# Designing a minibinder for a bacterial EthD family reductase

The target was a bacterial EthD family reductase: MMKVVFLVKRRGDLTVEEYRQYSTDVHAPMVTGLPGLRRYVVNYSLALDESQAPAYDGLVELWFESAEAFQSAMASDAGQAAVADQANFLDTGQTVMLVVDEVSLLG

The starting design was this minibinder: NNSLSNFFLPELITFKGKTYYAFAFLADDEYYVVLMMTDEDGNKVAILAKFKFVDGKITDLEIEVEADGYDEDELIEDGKEIVKEIVKEKIEKR

Computed backbone of the complex, before any changes:
Amino acid sequence: MMKVVFLVKRRGDLTVEEYRQYSTDVHAPMVTGLPGLRRYVVNYSLALDESQAPAYDGLVELWFESAEAFQSAMASDAGQAAVADQANFLDTGQTVMLVVDEVSLLG
Amino acid sequence: NNSLSNFFLPELITFKGKTYYAFAFLADDEYYVVLMMTDEDGNKVAILAKFKFVDGKITDLEIEVEADGYDEDELIEDGKEIVKEIVKEKIEKR
Repeated sequence: MMKVVFLVKRRGDLTVEEYRQYSTDVHAPMVTGLPGLRRYVVNYSLALDESQAPAYDGLVELWFESAEAFQSAMASDAGQAAVADQANFLDTGQTVMLVVDEVSLLG
Repeated sequence: NNSLSNFFLPELITFKGKTYYAFAFLADDEYYVVLMMTDEDGNKVAILAKFKFVDGKITDLEIEVEADGYDEDELIEDGKEIVKEIVKEKIEKR
């Protein structure tokens, strides 16, 4: 099991609502079709008020069967389409990707 | 020490006039690289590399190519050179 995390910022011409709608309704179906993907969770940042905009608009979690599965998924037609689609709603220059070692400490 | 980081952000790499969307990651002591490009005609190229980095050297380098309209043997050689450049840049930069 391999876990990958993305921290994302929406494209500057999108509202939070437009970002969330596109991410959930348009982008996510492309990602759920990735080979070797076992779990996919999108976390949307909550803003307390307009003066304290969150540093990122979303935190995306992906669990793949293996590192090879993630590599193959990214190289697949579905993966290339999902990556290309990021420009339609994300500021890709601000995207952070982390490969992580998930440690469950309670649960 | 000059070592590959556990992760680096996606970036564009130009090699022999082709611009690849590229990223790399480390998992289970192995480095993985994905290079992706779509040319002007819509032909897709993917170069997948896996290797170990031991005692300052690339070892066990494996390259797979998925391409339409390109010489796969040439792309395999390009992939080897691109991997060497990535390692040199990321290791020699701390």

Every structure and every change in binding described here came from computer predictions, and none was measured.

## 1. L26Q + Y32N

The first step, L26Q + Y32N, was predicted to be very harmful. In the binder's third strand, Tyr32 had rested against the target's helical residues Ala67, Glu68 and Gln71, hydrogen bonding to Glu68, while second-strand Leu26 only grazed target Val99. The variant could not be placed reliably, so blaming the lost ring was only an inference. The starting design remained the baseline, the best so far.

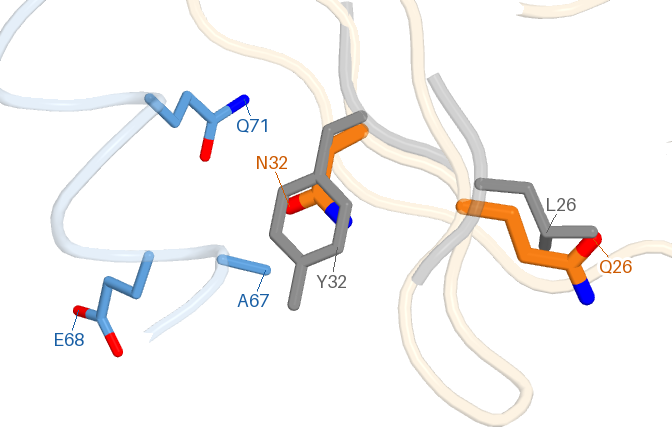
Y32N and L26Q with target Ala67, Glu68 and Gln71, showing old side chains in gray, new ones in orange and target residues in blue. Only one of the repeated predictions is pictured each time, with dashes for its possible hydrogen bonds; the text goes by what most predictions agree on, which may be fewer bonds.

## 2. M36F + K93N

Next came M36F + K93N, which was predicted to be helpful. On the third strand, Met36 had touched target Ala75 and Gln80; phenylalanine kept Gln80 and reached Val83 instead of Ala75. Binder Phe23 also gained target Val83 while losing Phe70. Loop position 93 had no stable contact either way, so the ring's nonpolar packing seemed the likelier contributor. Both substitutions entered the baseline.

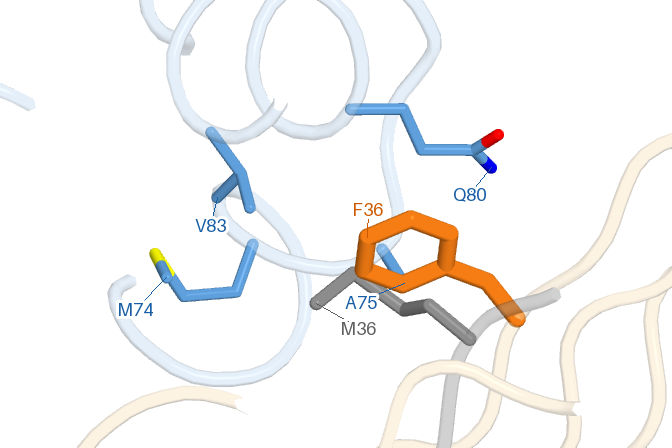
M36F beside target Met74, Ala75, Gln80 and Val83.

## 3. Y32F + M37L + L48E

Y32F + M37L + L48E was predicted to be harmless but brought no gain, and the baseline stayed. Phe32 kept tyrosine's packing without the hydrogen bond to target Glu68, which suggested that the ring mattered more than the hydroxyl. Binder position 37 still brushed target Gln80, and fourth-strand Glu48 lay against target Gln71 and Ala75 as leucine had.

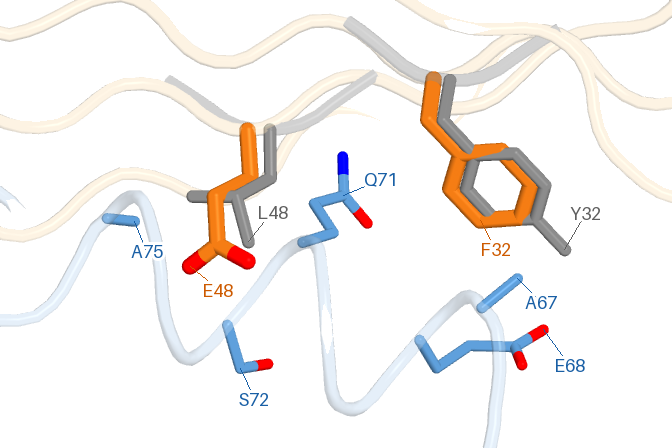
Y32F and L48E with target Ala67, Glu68, Gln71 and Ala75.

## 4. P10I + F25V

The pair P10I + F25V was predicted to be harmful and was dropped. First-strand Ile10 gained packing on target Phe6 and Met97. But in the second strand, Phe25 had spanned target Met2, Ala67, Phe70, Gln71 and Val99, and valine fell short of Ala67 and Gln71. Binder Tyr32 also lost its hydrogen bond. Those losses plausibly outweighed the new packing.

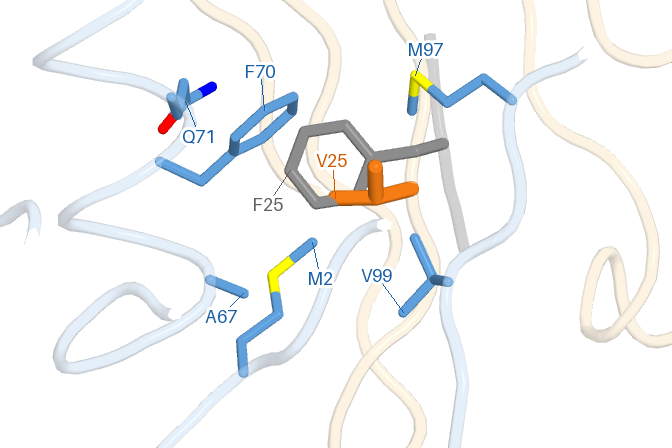
F25V among target Met2, Ala67, Phe70, Gln71 and Val99.

## 5. A24L + Y32L

With A24L + Y32L, the predicted effect was very harmful, and neither was kept. Second-strand position 24 lost its faint touch on target Met97. Leu32 still met target Ala67, Glu68 and Gln71, without the hydrogen bond. Since that bond had seemed dispensable in step 3, the trouble may have been the missing flat ring, the bulk at 24, or both.

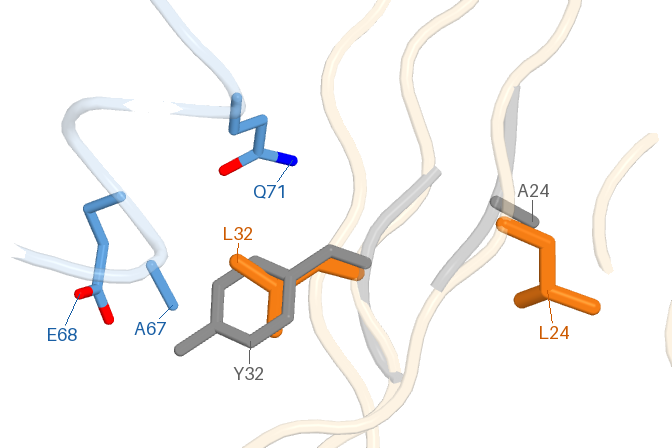
Y32L and A24L with target Ala67, Glu68 and Gln71.

## 6. A24L + F25I

A24L + F25I was predicted to be harmful, leaving the baseline unchanged. Leu24 again had no lasting contact, and Ile25 kept the ring's partners except target Gln71. As in step 4, binder Tyr32 lost its hydrogen bond and binder Val34 left target Gln71. The repetition suggested that branched aliphatic residues at 25 seated the sheet less well, though neither was tested alone.

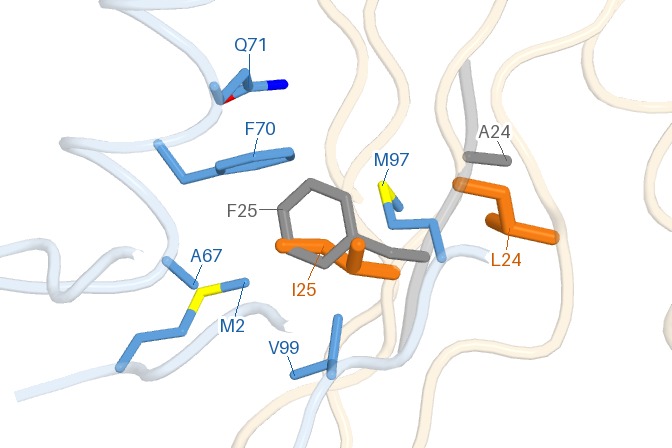
F25I and A24L with target Met2, Ala67, Phe70, Gln71 and Val99.

## 7. L26R + L48Q

L26R + L48Q was predicted to be helpful and became the baseline. The contacts did not explain why: Arg26 still only skimmed target Val99, and Gln48 still lay on target Gln71 and Ala75. Polar side chains may simply have suited these sites in combination.

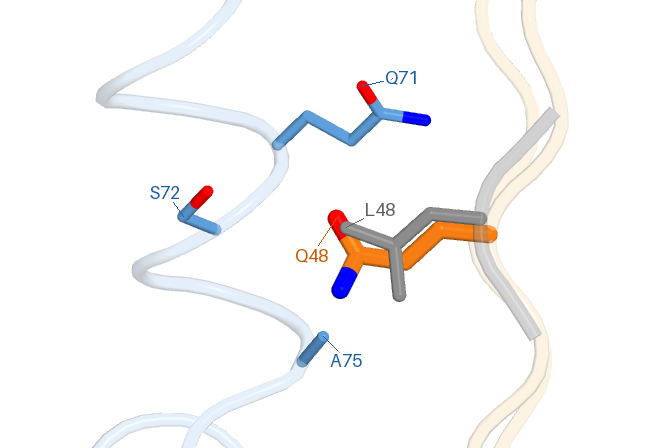
L48Q beside target Gln71, Ser72 and Ala75.

## 8. P10Q + Y21F

P10Q + Y21F also came out as helpful in the prediction, and both were carried forward. Pro10 had lacked a stable partner, whereas glutamine, with its flexible amide side chain, hydrogen bonded to target Gln86. Second-strand Phe21 settled on target Val83, which tyrosine had only grazed. Binder Phe8 and Phe23 gained packing too, while Phe25 traded target Met2, Ala67 and Val99 for Met97, so no single contact could take the credit.

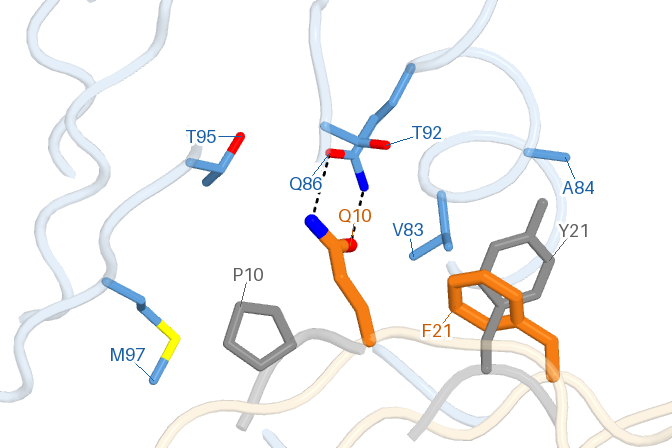
P10Q and Y21F with target Val83, Gln86, Thr92 and Met97.

## 9. F8M + V33Q

F8M + V33Q was predicted to be harmful and was set aside. First-strand Phe8 had covered target Phe6 and Met97; methionine lay along Met97, Leu98 and Val99 instead, and binder Gln10 lost its hydrogen bond. Third-strand position 33 kept its backbone bond to target Gln71. Losing the aromatic pairing was one possible cost, and losing a strand-favoring valine was another.

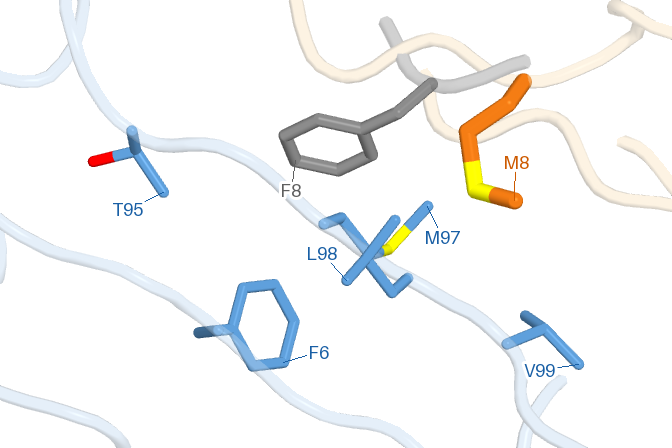
F8M beside target Phe6, Met97, Leu98 and Val99.

## 10. Y32K + V33N

The prediction for Y32K + V33N was strongly harmful, so the baseline held. Lys32 formed a salt bridge with target Glu68, but binder Lys50 lost its own bridge to that residue. Asn33 preserved the backbone bond. The design had apparently given up a ring just to exchange one salt bridge for another, and asparagine may also have weakened the strand.

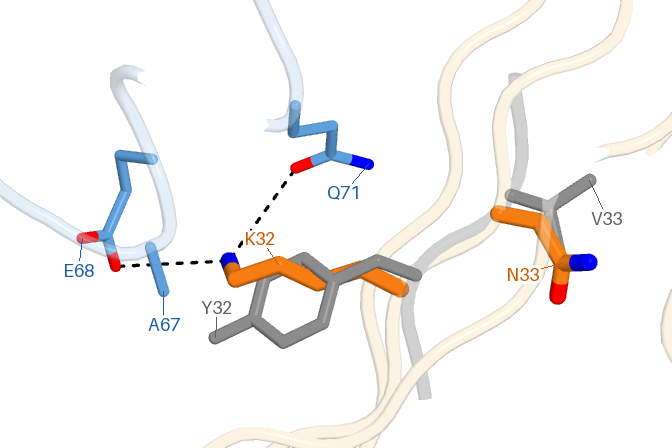
Y32K and V33N with target Ala67, Glu68 and Gln71.

## 11. Q10F + F36H

Q10F + F36H was predicted to be very harmful and was discarded. Phe10 leaned on target Val83 and Gln86 but gave up the hydrogen bond. His36 gained a hydrogen bond to target Gln80 but lost Val83. The two sites had swapped polar and nonpolar roles, and this target helix seemed to prefer the earlier arrangement.

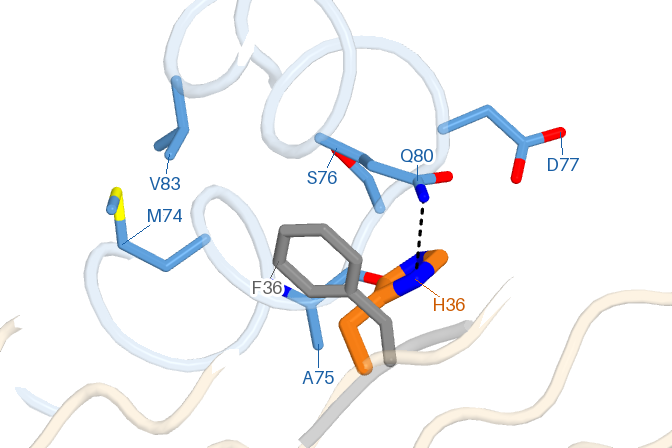
F36H beside target Met74, Ala75, Gln80 and Val83.

## 12. F7Y + F36M + A46N

Together, F7Y + F36M + A46N were predicted to be harmful, and none was retained. Loop position 7 had no persistent contact with either ring. Fourth-strand Asn46 bonded to the backbone of target Ala75, while Met36 returned to Ala75 and abandoned Val83. That reversal of step 2 fitted the idea that phenylalanine suited this site better.

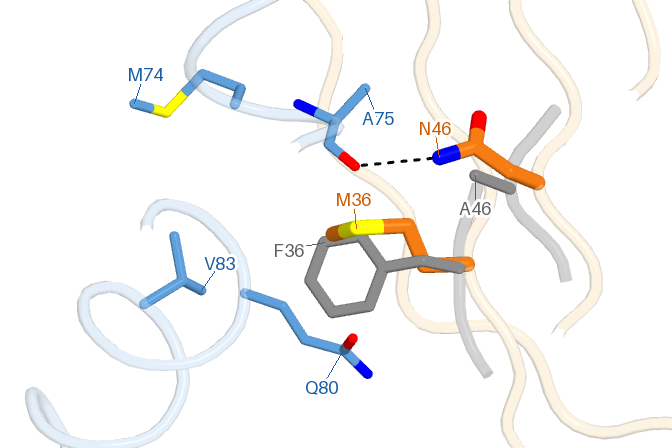
F36M and A46N with target Met74, Ala75, Gln80 and Val83.

## 13. F7W + F25H + K50G

F7W + F25H + K50G was predicted to be severely harmful, and the baseline stood. Trp7 found no stable partner, His25 lost target Gln71, and glycine in the fourth strand erased the salt bridge to target Glu68. The binder shifted, and its Tyr32 lost Glu68 as well. Releasing that end of the target helix probably contributed.

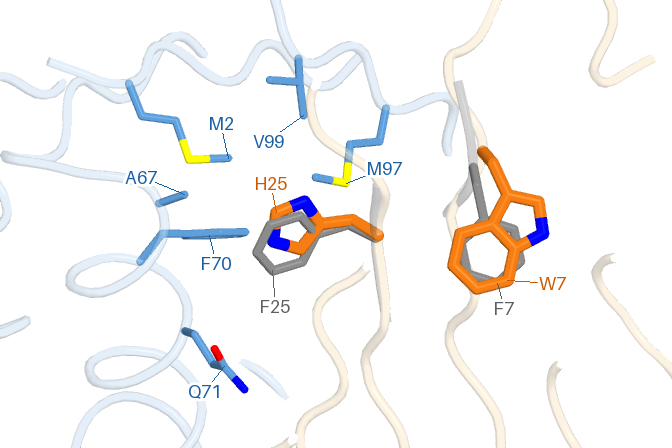
F25H and F7W with target Phe70, Gln71 and Met97.

## 14. V34G + F36I + A46H

For V34G + F36I + A46H, the predicted result was harmful, and the set was dropped. Third-strand Val34 had fitted against target Gln71, Met74 and Ala75; glycine scarcely reached Gln71, probably leaving a hollow. Ile36 missed target Val83, His46 only brushed target Ala75, and binder Ala49 lost its backbone bond to target Gln71.

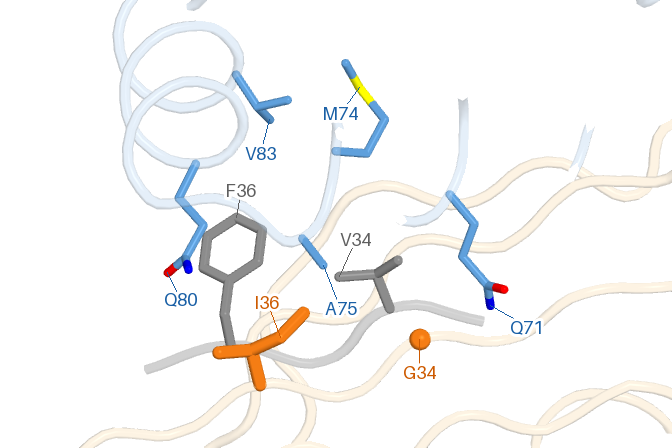
F36I and V34G with target Gln71, Met74, Ala75, Gln80 and Val83.

## 15. F7Y + F8Q + F36W

F7Y + F8Q + F36W was predicted to be harmful and went no further. Trp36 kept the packing and bonded to the backbone of target Met74. Gln8 bonded to the backbone of target Met97 but lost Phe6, binder Gln10 lost its bond, and Tyr7 remained unengaged. The new hydrogen bonds apparently did not repay those losses.

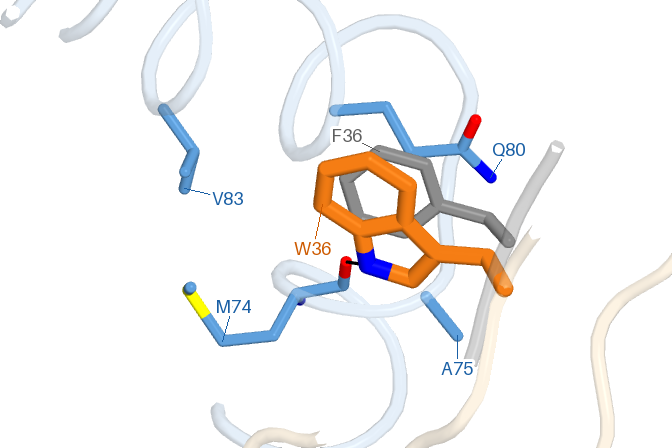
F36W beside target Met74, Ala75, Gln80 and Val83.

## 16. L4S + F21Q + E30K

The combination L4S + F21Q + E30K was predicted to be helpful and became the baseline. Third-strand Glu30 had sat near target Glu68, negative beside negative; lysine removed that pairing while hardly touching Glu68. Gln21 kept the contact with target Val83, and loop position 4 had no steady partner. Binder Phe23 gained target Phe6, and binder Phe25 regained target Met2. Relief of repulsion was a plausible reason, though it was not isolated.

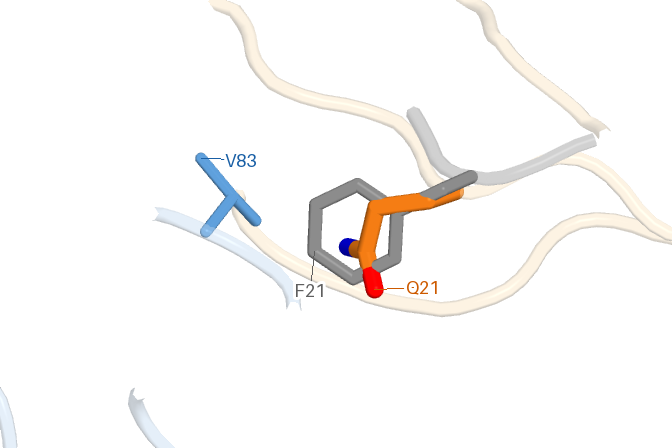
F21Q beside target Val83.

## 17. F8M + V33Q

Repeated on the new baseline, F8M + V33Q was predicted to be very harmful and was again rejected. Phe8 had rested on target Phe6 and Met97, and Val33 had bonded through its backbone to target Gln71. No dependable placement emerged for the variant, so contacts could not explain the larger penalty.

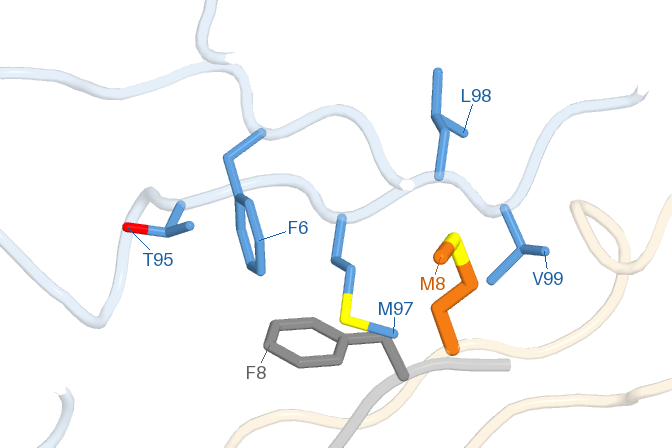
F8M with target Phe6, Met97, Leu98 and Val99.

## 18. Q10L + F36P + Q48L

Q10L + F36P + Q48L was predicted to be harmful and was not adopted. Leu10 could not hydrogen bond to target Gln86, while Leu48 kept glutamine's contacts. Pro36 lost target Val83 and, lacking a backbone amide hydrogen, may have disturbed the sheet.

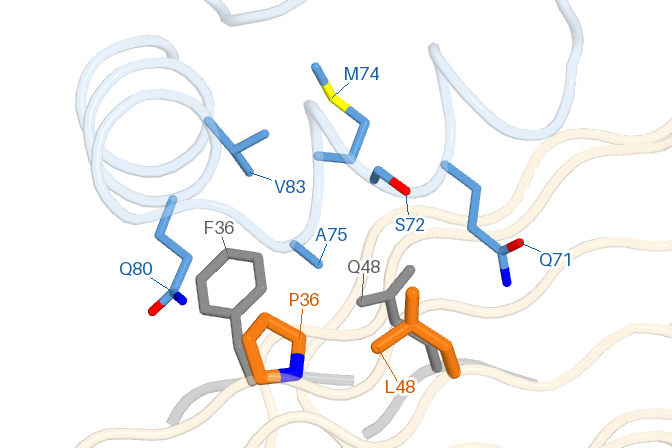
Q48L and F36P with target Gln71, Ala75, Gln80 and Val83.

## What the target asked of a binder

The best design was the baseline from step 16, predicted to be far better than the start. It carried L4S + P10Q + Y21Q + L26R + E30K + M36F + L48Q + K93N.

Its sequence was: NNSSSNFFLQELITFKGKTYQAFAFRADDKYYVVLFMTDEDGNKVAIQAKFKFVDGKITDLEIEVEADGYDEDELIEDGKEIVKEIVKEKIENR

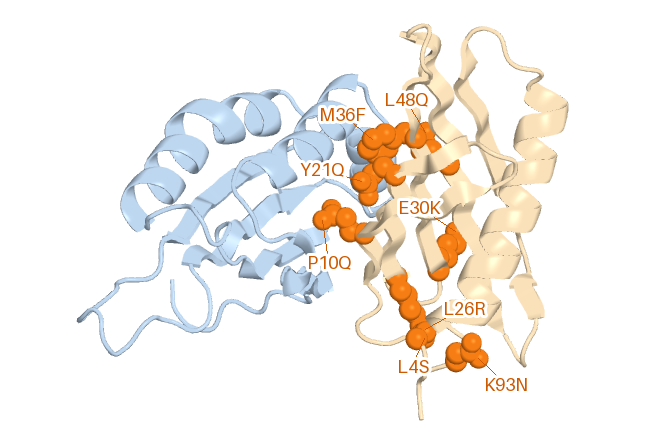
The final complex, with the target in pale blue, the binder in pale orange and side chains changed from the start as orange spheres.

The predictions favored a sheet presenting aromatic side chains. Binder Phe8, Phe23 and Phe25 covered the target's nonpolar Met2, Phe6, Phe70, Met74 and Met97. A ring at binder position 32, tyrosine or phenylalanine, lay against target Ala67, Glu68 and Gln71. Binder Val34 filled the space beside target Met74 and Ala75, and binder Phe36 reached target Gln80 and Val83.

Around that core, they favored matched polar partners: binder Gln10 for target Gln86, Lys50 for target Glu68 and Lys44 for target Asp77, with the binder's backbone at 33 and 49 bonding to target Gln71. Glutamine served at binder positions 21 and 48, and the best design avoided a negative charge at 30.

They disfavored designs that replaced the six-membered rings at 8, 25 or 32, moved away from phenylalanine at 36, or put glycine or proline into the contacting strands. Because substitutions always came in groups, these preferences were inferences, but new hydrogen bonds and salt bridges repeatedly failed to compensate when aromatic packing was lost.